Antibody recognition of a bacterial HNH endonuclease

The surface this antibody Fv covers on a bacterial HNH endonuclease is built from helices and loops. It is rich in lysine and arginine, with a nonpolar patch of valine, proline and phenylalanine. Nothing here is measured: structures and outcomes alike are computed.

Target sequence: MSNFDNQQVKRVSEFVQKYMRDNKIDKMSADECAEILASNGILSNTVGPKPGFNFRQMLRDGRDGIIDLVDGAYQVRPKAKWIIFNNPNKKTSP

Starting design: VH: EVQLLESGGGLVQPGGSLRLSCAASGFTFSDYDMAWVRQAPGKGLEWVSLLNSDTGSAYYADSVKGRFTISRDNSKNTLFLQMNRLRVEDTAVYFCVRVDLDITGVFDLWGRGTLVTVSS VL: DIQMTQSPSTLSASVGDRVTMTCRASQTIDNNLAWYQQKPGKAPKLLIYQADKLESGIPSRFSGSGSGTEFTLTISSLQPDDVATYYCQQYYGPPTFGLGTKVEIK

Co-folded model of the target and the binder:
Amino acid sequence: MSNFDNQQVKRVSEFVQKYMRDNKIDKMSADECAEILASNGILSNTVGPKPGFNFRQMLRDGRDGIIDLVDGAYQVRPKAKWIIFNNPNKKTSP
Amino acid sequence: EVQLLESGGGLVQPGGSLRLSCAASGFTFSDYDMAWVRQAPGKGLEWVSLLNSDTGSAYYADSVKGRFTISRDNSKNTLFLQMNRLRVEDTAVYFCVRVDLDITGVFDLWGRGTLVTVSS
Amino acid sequence: DIQMTQSPSTLSASVGDRVTMTCRASQTIDNNLAWYQQKPGKAPKLLIYQADKLESGIPSRFSGSGSGTEFTLTISSLQPDDVATYYCQQYYGPPTFGLGTKVEIK
């Protein structure tokens, strides 16, 4: 069971992708994404040993198939660093 | 070989300063958050500080806030702990630790530790 | 801060025994718990993460369970090599450790 649902994943994905498009960023780390999500009220950053715990949990739950994966999220192998790619060919919102 | 090696421990008087170093090898140092954990002789473990690899933000236990500074030099694969205004209570073995990339807050690699003794 | 309470402080058992030790958190930490083994004069070694996940290279006789506030580390058949102090650590907030359970062979 995830603490997140696919509506939250969609909101997170759309915000991060728009942020990267607007700022011409090719990729971001999980912690960089977590900071912009928290500073914009999208996803809390106050749980865990450092900021970024909630976003990384969302990424892991998506990897495990419990919820949708955040758009552009990539992990080369288990327990590797997460990278969020700007995904220009992704469907834009209606 | 993946390893962490601490140095810079020693005997120092209360109120003094000491700088610990931790040399990393065998992994991409710049990808990892790094931390310090200490253990007073014959006692349990206490987290001291954590340095975020991506944002550069530093976090400290209340017991060391304002006195200790964590930093790193990625070009030299080295983590540092600057310890100022040392107290007898800071006497401990200081471990350099690596934080897991995925499960943050889990310490998946530990150095051997370096002993800091604060006494008059 | 989240306090971690371990029991018992010392545990004495025979080779081959099933050994169980507990860790309680002062508030819910969901599954954000790790177990470490520390032998005298050595650095701690990670055994278990996410309460019940075995770290790579750790013998399968070690297992963890629990969620919320109550957690258990089990050694299914105690070996001489398992003589050590075991620490739990939460990572729901700023990291804190239990005081340890010392395991001895009687």

Numbering is sequential along each chain. Antibody residues are marked HC (heavy chain) or LC (light chain), and unmarked residues belong to the target. Each step modifies the baseline, the best design so far.

Step 1 combines HC N52→H, HC D102→L and LC Y92→M, and predicted affinity falls sharply. In the baseline, HC D102 in CDR-H3 forms salt bridges with R60 and R63 and hydrogen bonds with Q75 and W82. Leucine can make none of these, a plausible cause, though the variant cannot be placed reliably and the substitutions are not separated.

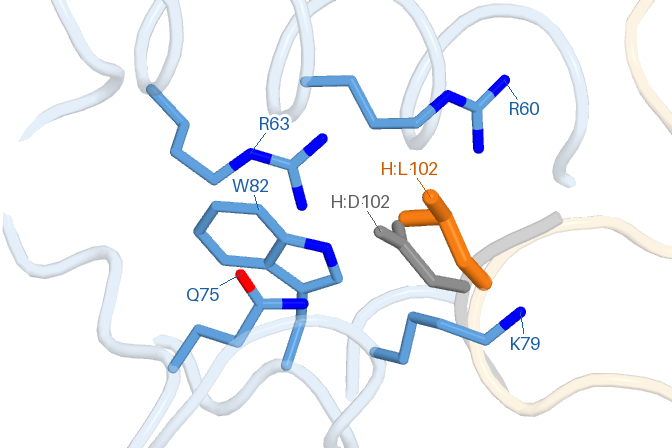
HC D102→L is overlaid on the earlier pose near R60, R63 and W82, with the old side chain gray, the new orange and target residues blue. Dashes in these pictures mark polar contacts in a single prediction; the text follows the consensus of the predictions, so the two can differ.

Step 2, HC L101→F, is predicted to weaken binding. This CDR-H3 leucine rests against A80 and K81. With phenylalanine the model finds no dependable arrangement, perhaps because the ring is too bulky.

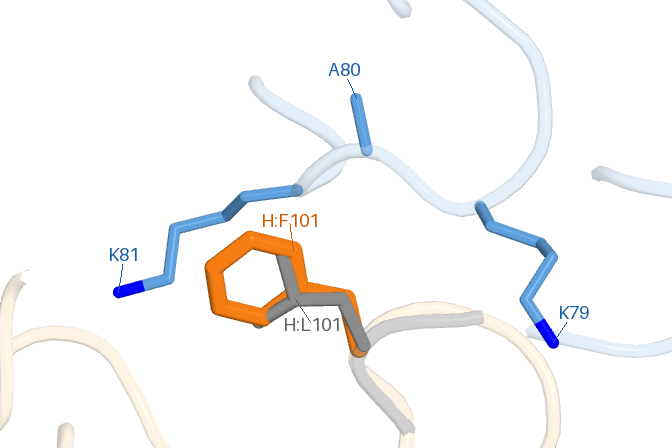
HC L101→F is shown beside K79, A80 and K81.

Step 3 makes HC D54→E, HC T104→P and LC Y92→L, leaving predicted affinity about level. In CDR-H2, the glutamate keeps the aspartate's bonds to S29 and K81. The proline adds contact with P49 and the leucine with F53, without net benefit, so the baseline stays.

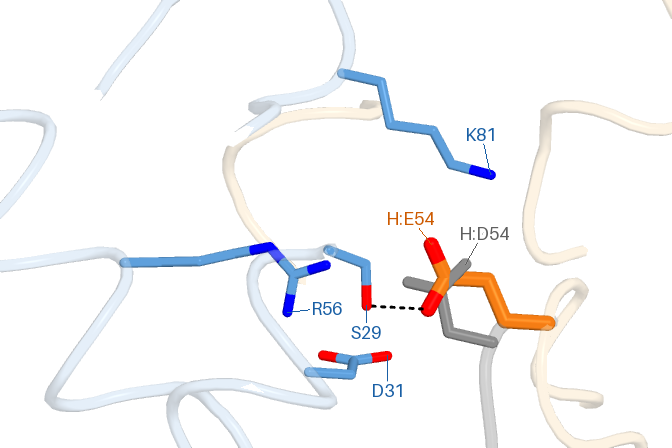
HC D54→E appears with S29, D31, R56 and K81.

Step 4, HC S57→R in CDR-H2, is expected to leave affinity much the same. The serine has no steady partner, whereas arginine pairs with E35. That salt bridge may only repay the cost of displacing water, and it is not kept.

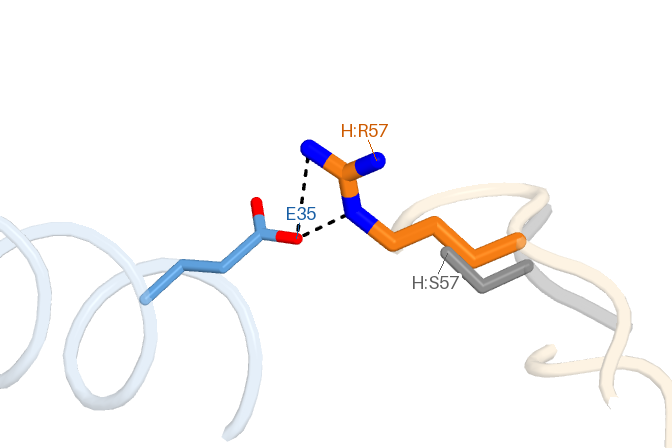
HC S57→R is shown near E35.

With HC L101→V in step 5, predicted binding is essentially unchanged. Valine covers A80 and K81 as leucine does, suggesting that a smaller aliphatic group suffices. The baseline retains leucine.

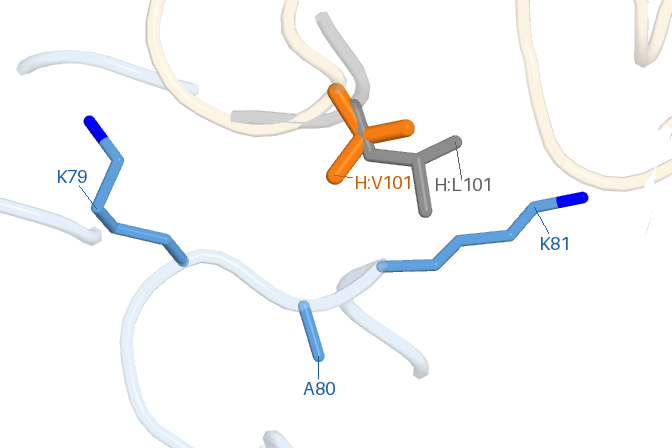
HC L101→V lies beside K79, A80 and K81.

Step 6, LC N31→I in CDR-L1, is expected to enhance affinity and becomes the baseline. Neither residue touches the target steadily. A hydrogen bond appears between the HC L101 backbone and R56, but the contacts offer no direct explanation.

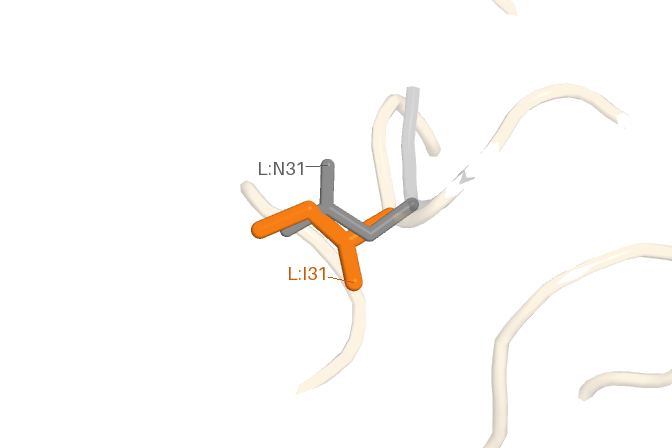
LC N31→I has no target residue close enough to draw.

After HC D100→N, HC L101→S and HC I103→V in step 7, the design is less likely to bind, by the model. These CDR-H3 substitutions remove a charge paired with K79 and shrink side chains lying against A80, K81 and R60. No reliable pose emerges, and any of them could be responsible.

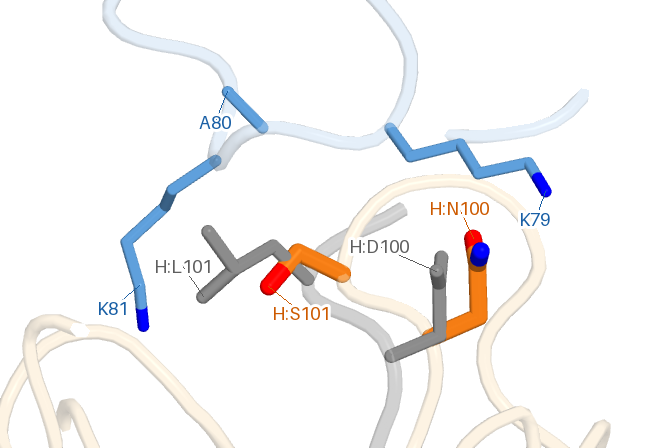
HC L101→S and HC D100→N appear with K79, A80 and K81.

Step 8 combines HC N52→S, HC D54→E and LC Y92→F, and predicted affinity rises sharply. The serine hydrogen-bonds to K50, where asparagine bonded to D31. The longer glutamate keeps S29, lies against D31 and K81, and moves its salt bridge from K81 to R56. In CDR-L3, phenylalanine preserves the V47 contact and the backbone bond to G48. Since step 3 includes the same glutamate without gain, its effect may depend on its neighbours. All three enter the baseline.

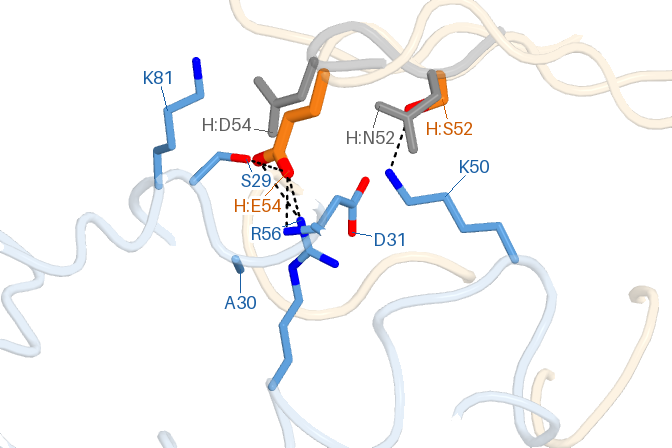
HC D54→E and HC N52→S are shown among S29, D31, K50, R56 and K81.

Step 9, with HC D102→F, LC D30→E and LC E55→D, is predicted to weaken binding greatly. The LC substitutions alter acids that engage N3 and K79, while phenylalanine removes the carboxylate serving R60, Q75 and W82. That loss is the likelier cause, but no trustworthy pose is available to check.

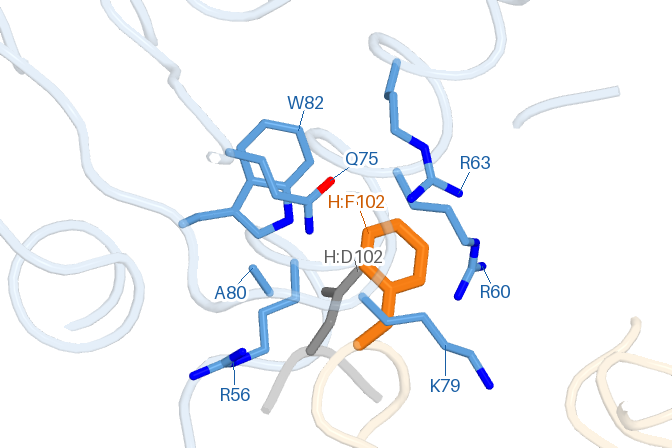
HC D102→F appears with R60, R63, Q75 and W82.

HC L101→F, HC D102→S and LC Y91→Q, in step 10, make the design far less likely to bind, by the model. Its placement is uncertain. It repeats the substitution of step 2, again removes the CDR-H3 carboxylate, and gives up a ring touching F53, so several losses may add together.

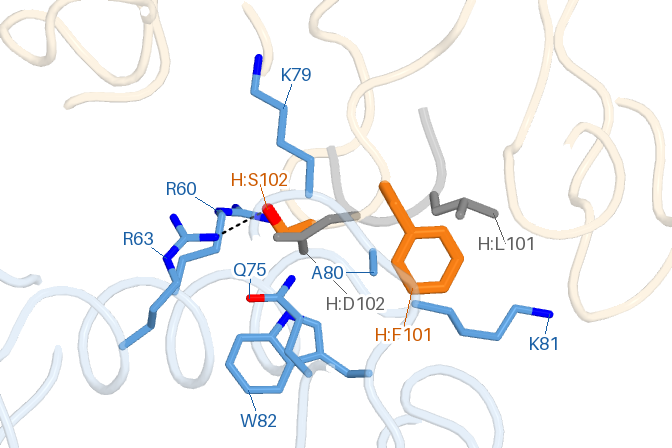
HC D102→S and HC L101→F are shown near R60, R63, A80, K81 and W82.

Step 11 makes HC L101→I, HC G105→L and LC G93→S, which together are expected to reduce affinity. Isoleucine adds contact with K79, and the new leucine meets P49, which glycine only grazed. The new serine remains marginal, and HC S52 loses its bond to K50. Extra packing need not mean a better fit.

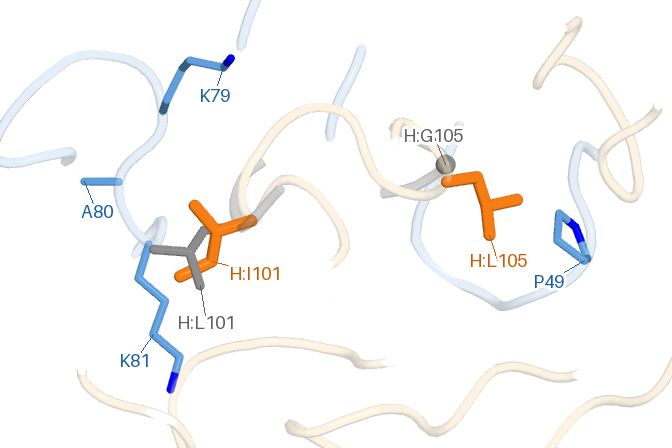
HC L101→I and HC G105→L appear with P49, K79, A80 and K81.

In step 12, HC D102→E, HC T104→L and LC F92→Y bring a steep fall in predicted affinity. Glutamate pairs with R63 instead of R60 and loses W82. The leucine gains P49 and F53, and tyrosine keeps the earlier contacts. The acid's length may matter as well as its charge, although it is not tested alone.

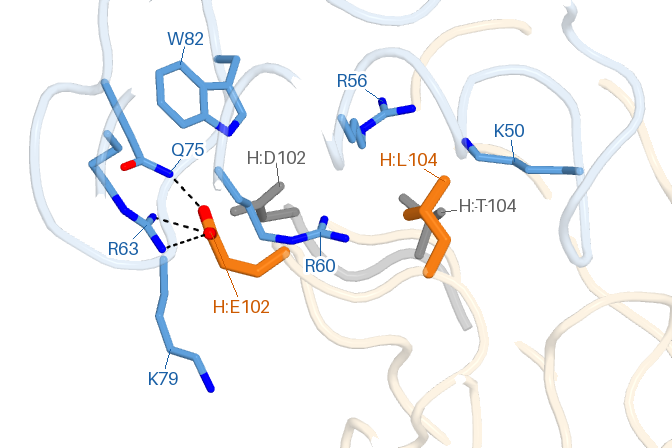
HC D102→E and HC T104→L are shown among K50, R56, R60, R63 and W82.

Step 13 combines LC N32→F, LC Y91→I and LC G93→W and is predicted to weaken binding greatly. Phenylalanine adds G48 and P49 to its position's F53 contact, isoleucine trades F53 for P49, and tryptophan finds no stable partner. HC bonds to S29 and K50 and the R60 salt bridge disappear, suggesting that the reshaped LC shifts the whole antibody.

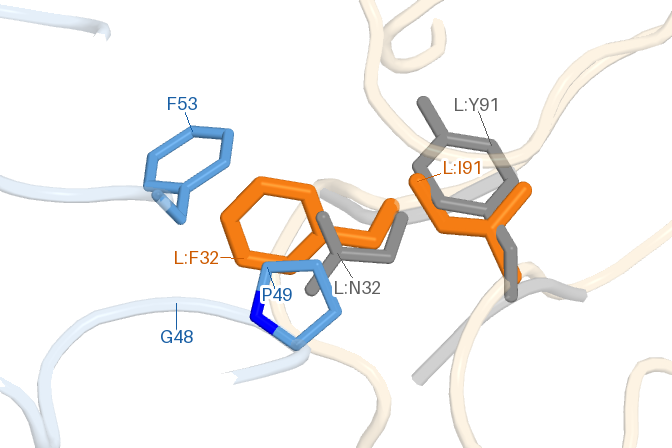
LC Y91→I and LC N32→F appear near G48, P49 and F53, with the old binder overlaid on the new pose.

Step 14, with HC E54→D, HC D102→E and LC P94→L, is expected to reduce affinity markedly. The shortened CDR-H2 acid loses S29 and R56, while the lengthened CDR-H3 acid again loses W82 and the R60 salt bridge. Leucine, like proline, only brushes G48 and P49, so the acids seem the likelier cause.

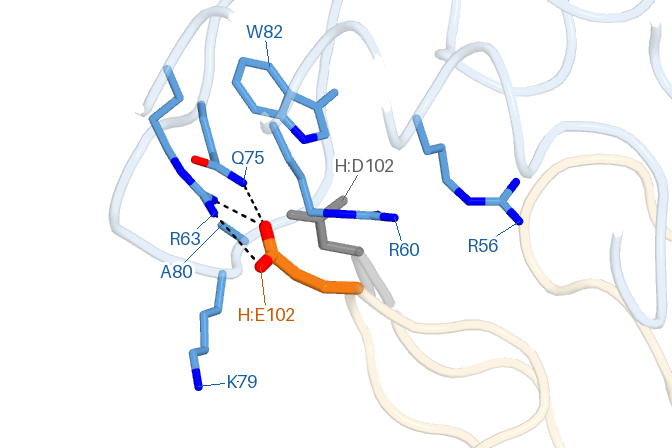
HC D102→E is shown with R60, R63, Q75 and W82.

Step 15, HC I103→Y, is predicted to strengthen binding and joins the baseline. Isoleucine rests only on R60, whereas tyrosine also reaches K79 and hydrogen-bonds to R63. A ring with a polar tip plausibly suits these long basic side chains. Elsewhere, LC F92 takes over the F53 contact from LC Y91.

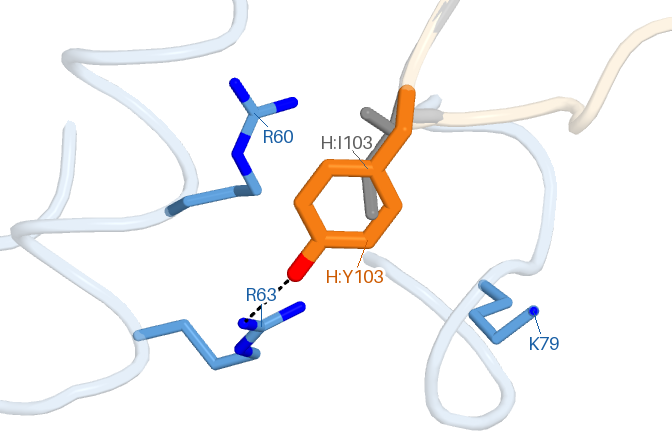
HC I103→Y lies beside R60, R63 and K79.

With HC Y103→D in step 16, predicted affinity falls sharply. Aspartate gains a salt bridge to R60 but gives up K79 and R63. Even on this basic surface, reach and packing appear to be worth more here than another negative charge.

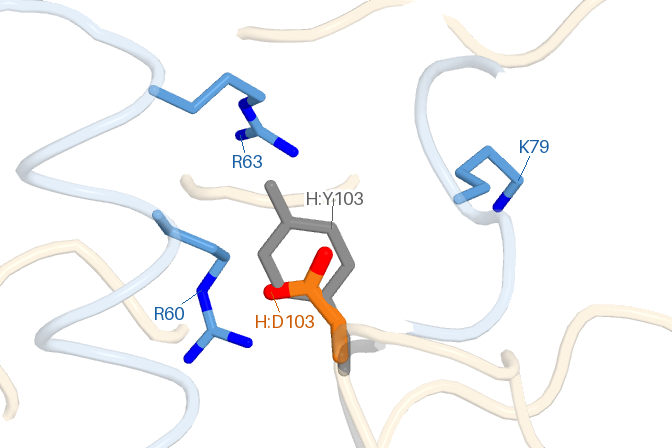
HC Y103→D lies beside R60, R63 and K79.

Step 17, HC T104→S, leaves the design less likely to bind, by the model. Threonine sits against K50 and R56, but serine touches only P49. HC S52 also loses its K50 bond and HC D102 its R60 salt bridge, so the missing methyl group may help seat both loops.

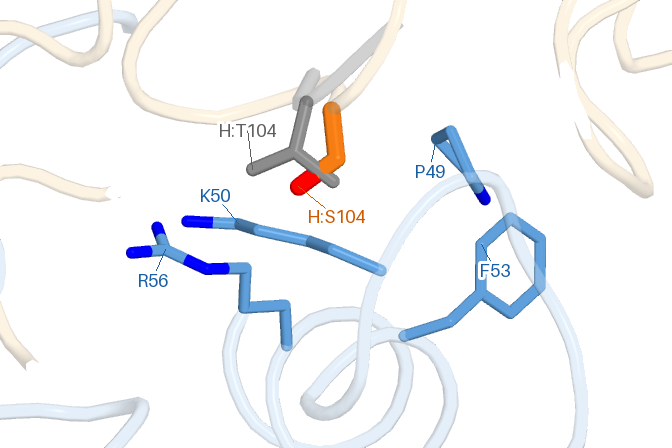
HC T104→S appears with P49, K50, F53 and R56.

Step 18, HC E54→K, is expected to reduce affinity. Reversing the charge removes an acid from beside D31, but forfeits the R56 salt bridge and S29 hydrogen bond and puts a positive charge near K81. The basic neighbours seem to dominate this site.

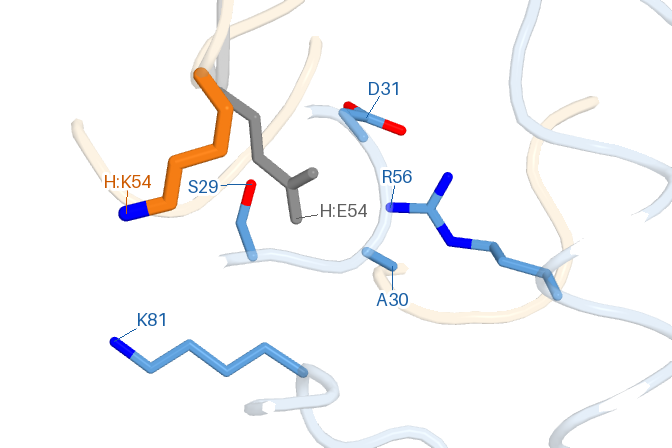
HC E54→K is shown among S29, D31, R56 and K81.

The best design is that of step 15, carrying HC N52→S, HC D54→E, HC I103→Y, LC N31→I and LC Y92→F. Its predicted affinity is far above the starting design's, and its interface is modelled with confidence.

Final design: VH: EVQLLESGGGLVQPGGSLRLSCAASGFTFSDYDMAWVRQAPGKGLEWVSLLSSETGSAYYADSVKGRFTISRDNSKNTLFLQMNRLRVEDTAVYFCVRVDLDYTGVFDLWGRGTLVTVSS VL: DIQMTQSPSTLSASVGDRVTMTCRASQTIDINLAWYQQKPGKAPKLLIYQADKLESGIPSRFSGSGSGTEFTLTISSLQPDDVATYYCQQYFGPPTFGLGTKVEIK

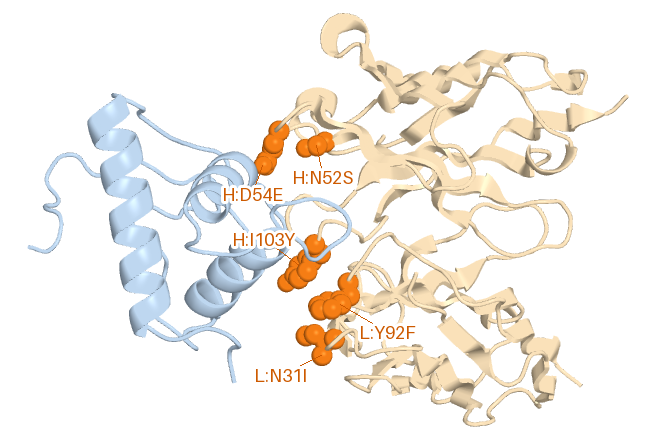
The whole complex shows the target in pale blue and the antibody in pale orange, with substituted side chains as orange spheres.

The predictions favor a binder that meets this basic surface with precisely placed acids. Aspartate at HC 102 engages R60, R63, Q75 and W82, and every variant replacing it fares far worse, though always alongside other substitutions. Glutamate at HC 54, accompanied by serine at HC 52, serves S29 and R56, while HC D33 pairs with K50, and HC D100 and LC E55 with K79.

Around these charges, the model prefers tyrosine at HC 103, threonine over serine at HC 104, and leucine or valine at HC 101. Phenylalanine at LC 92 covers V47 and F53, and isoleucine at LC 31 helps for unclear reasons. The predictions argue against phenylalanine at HC 101, aspartate at HC 103, lysine at HC 54, and combinations that crowd G48 and P49. Added contacts tend to bring no predicted benefit when they come at the expense of the polar network.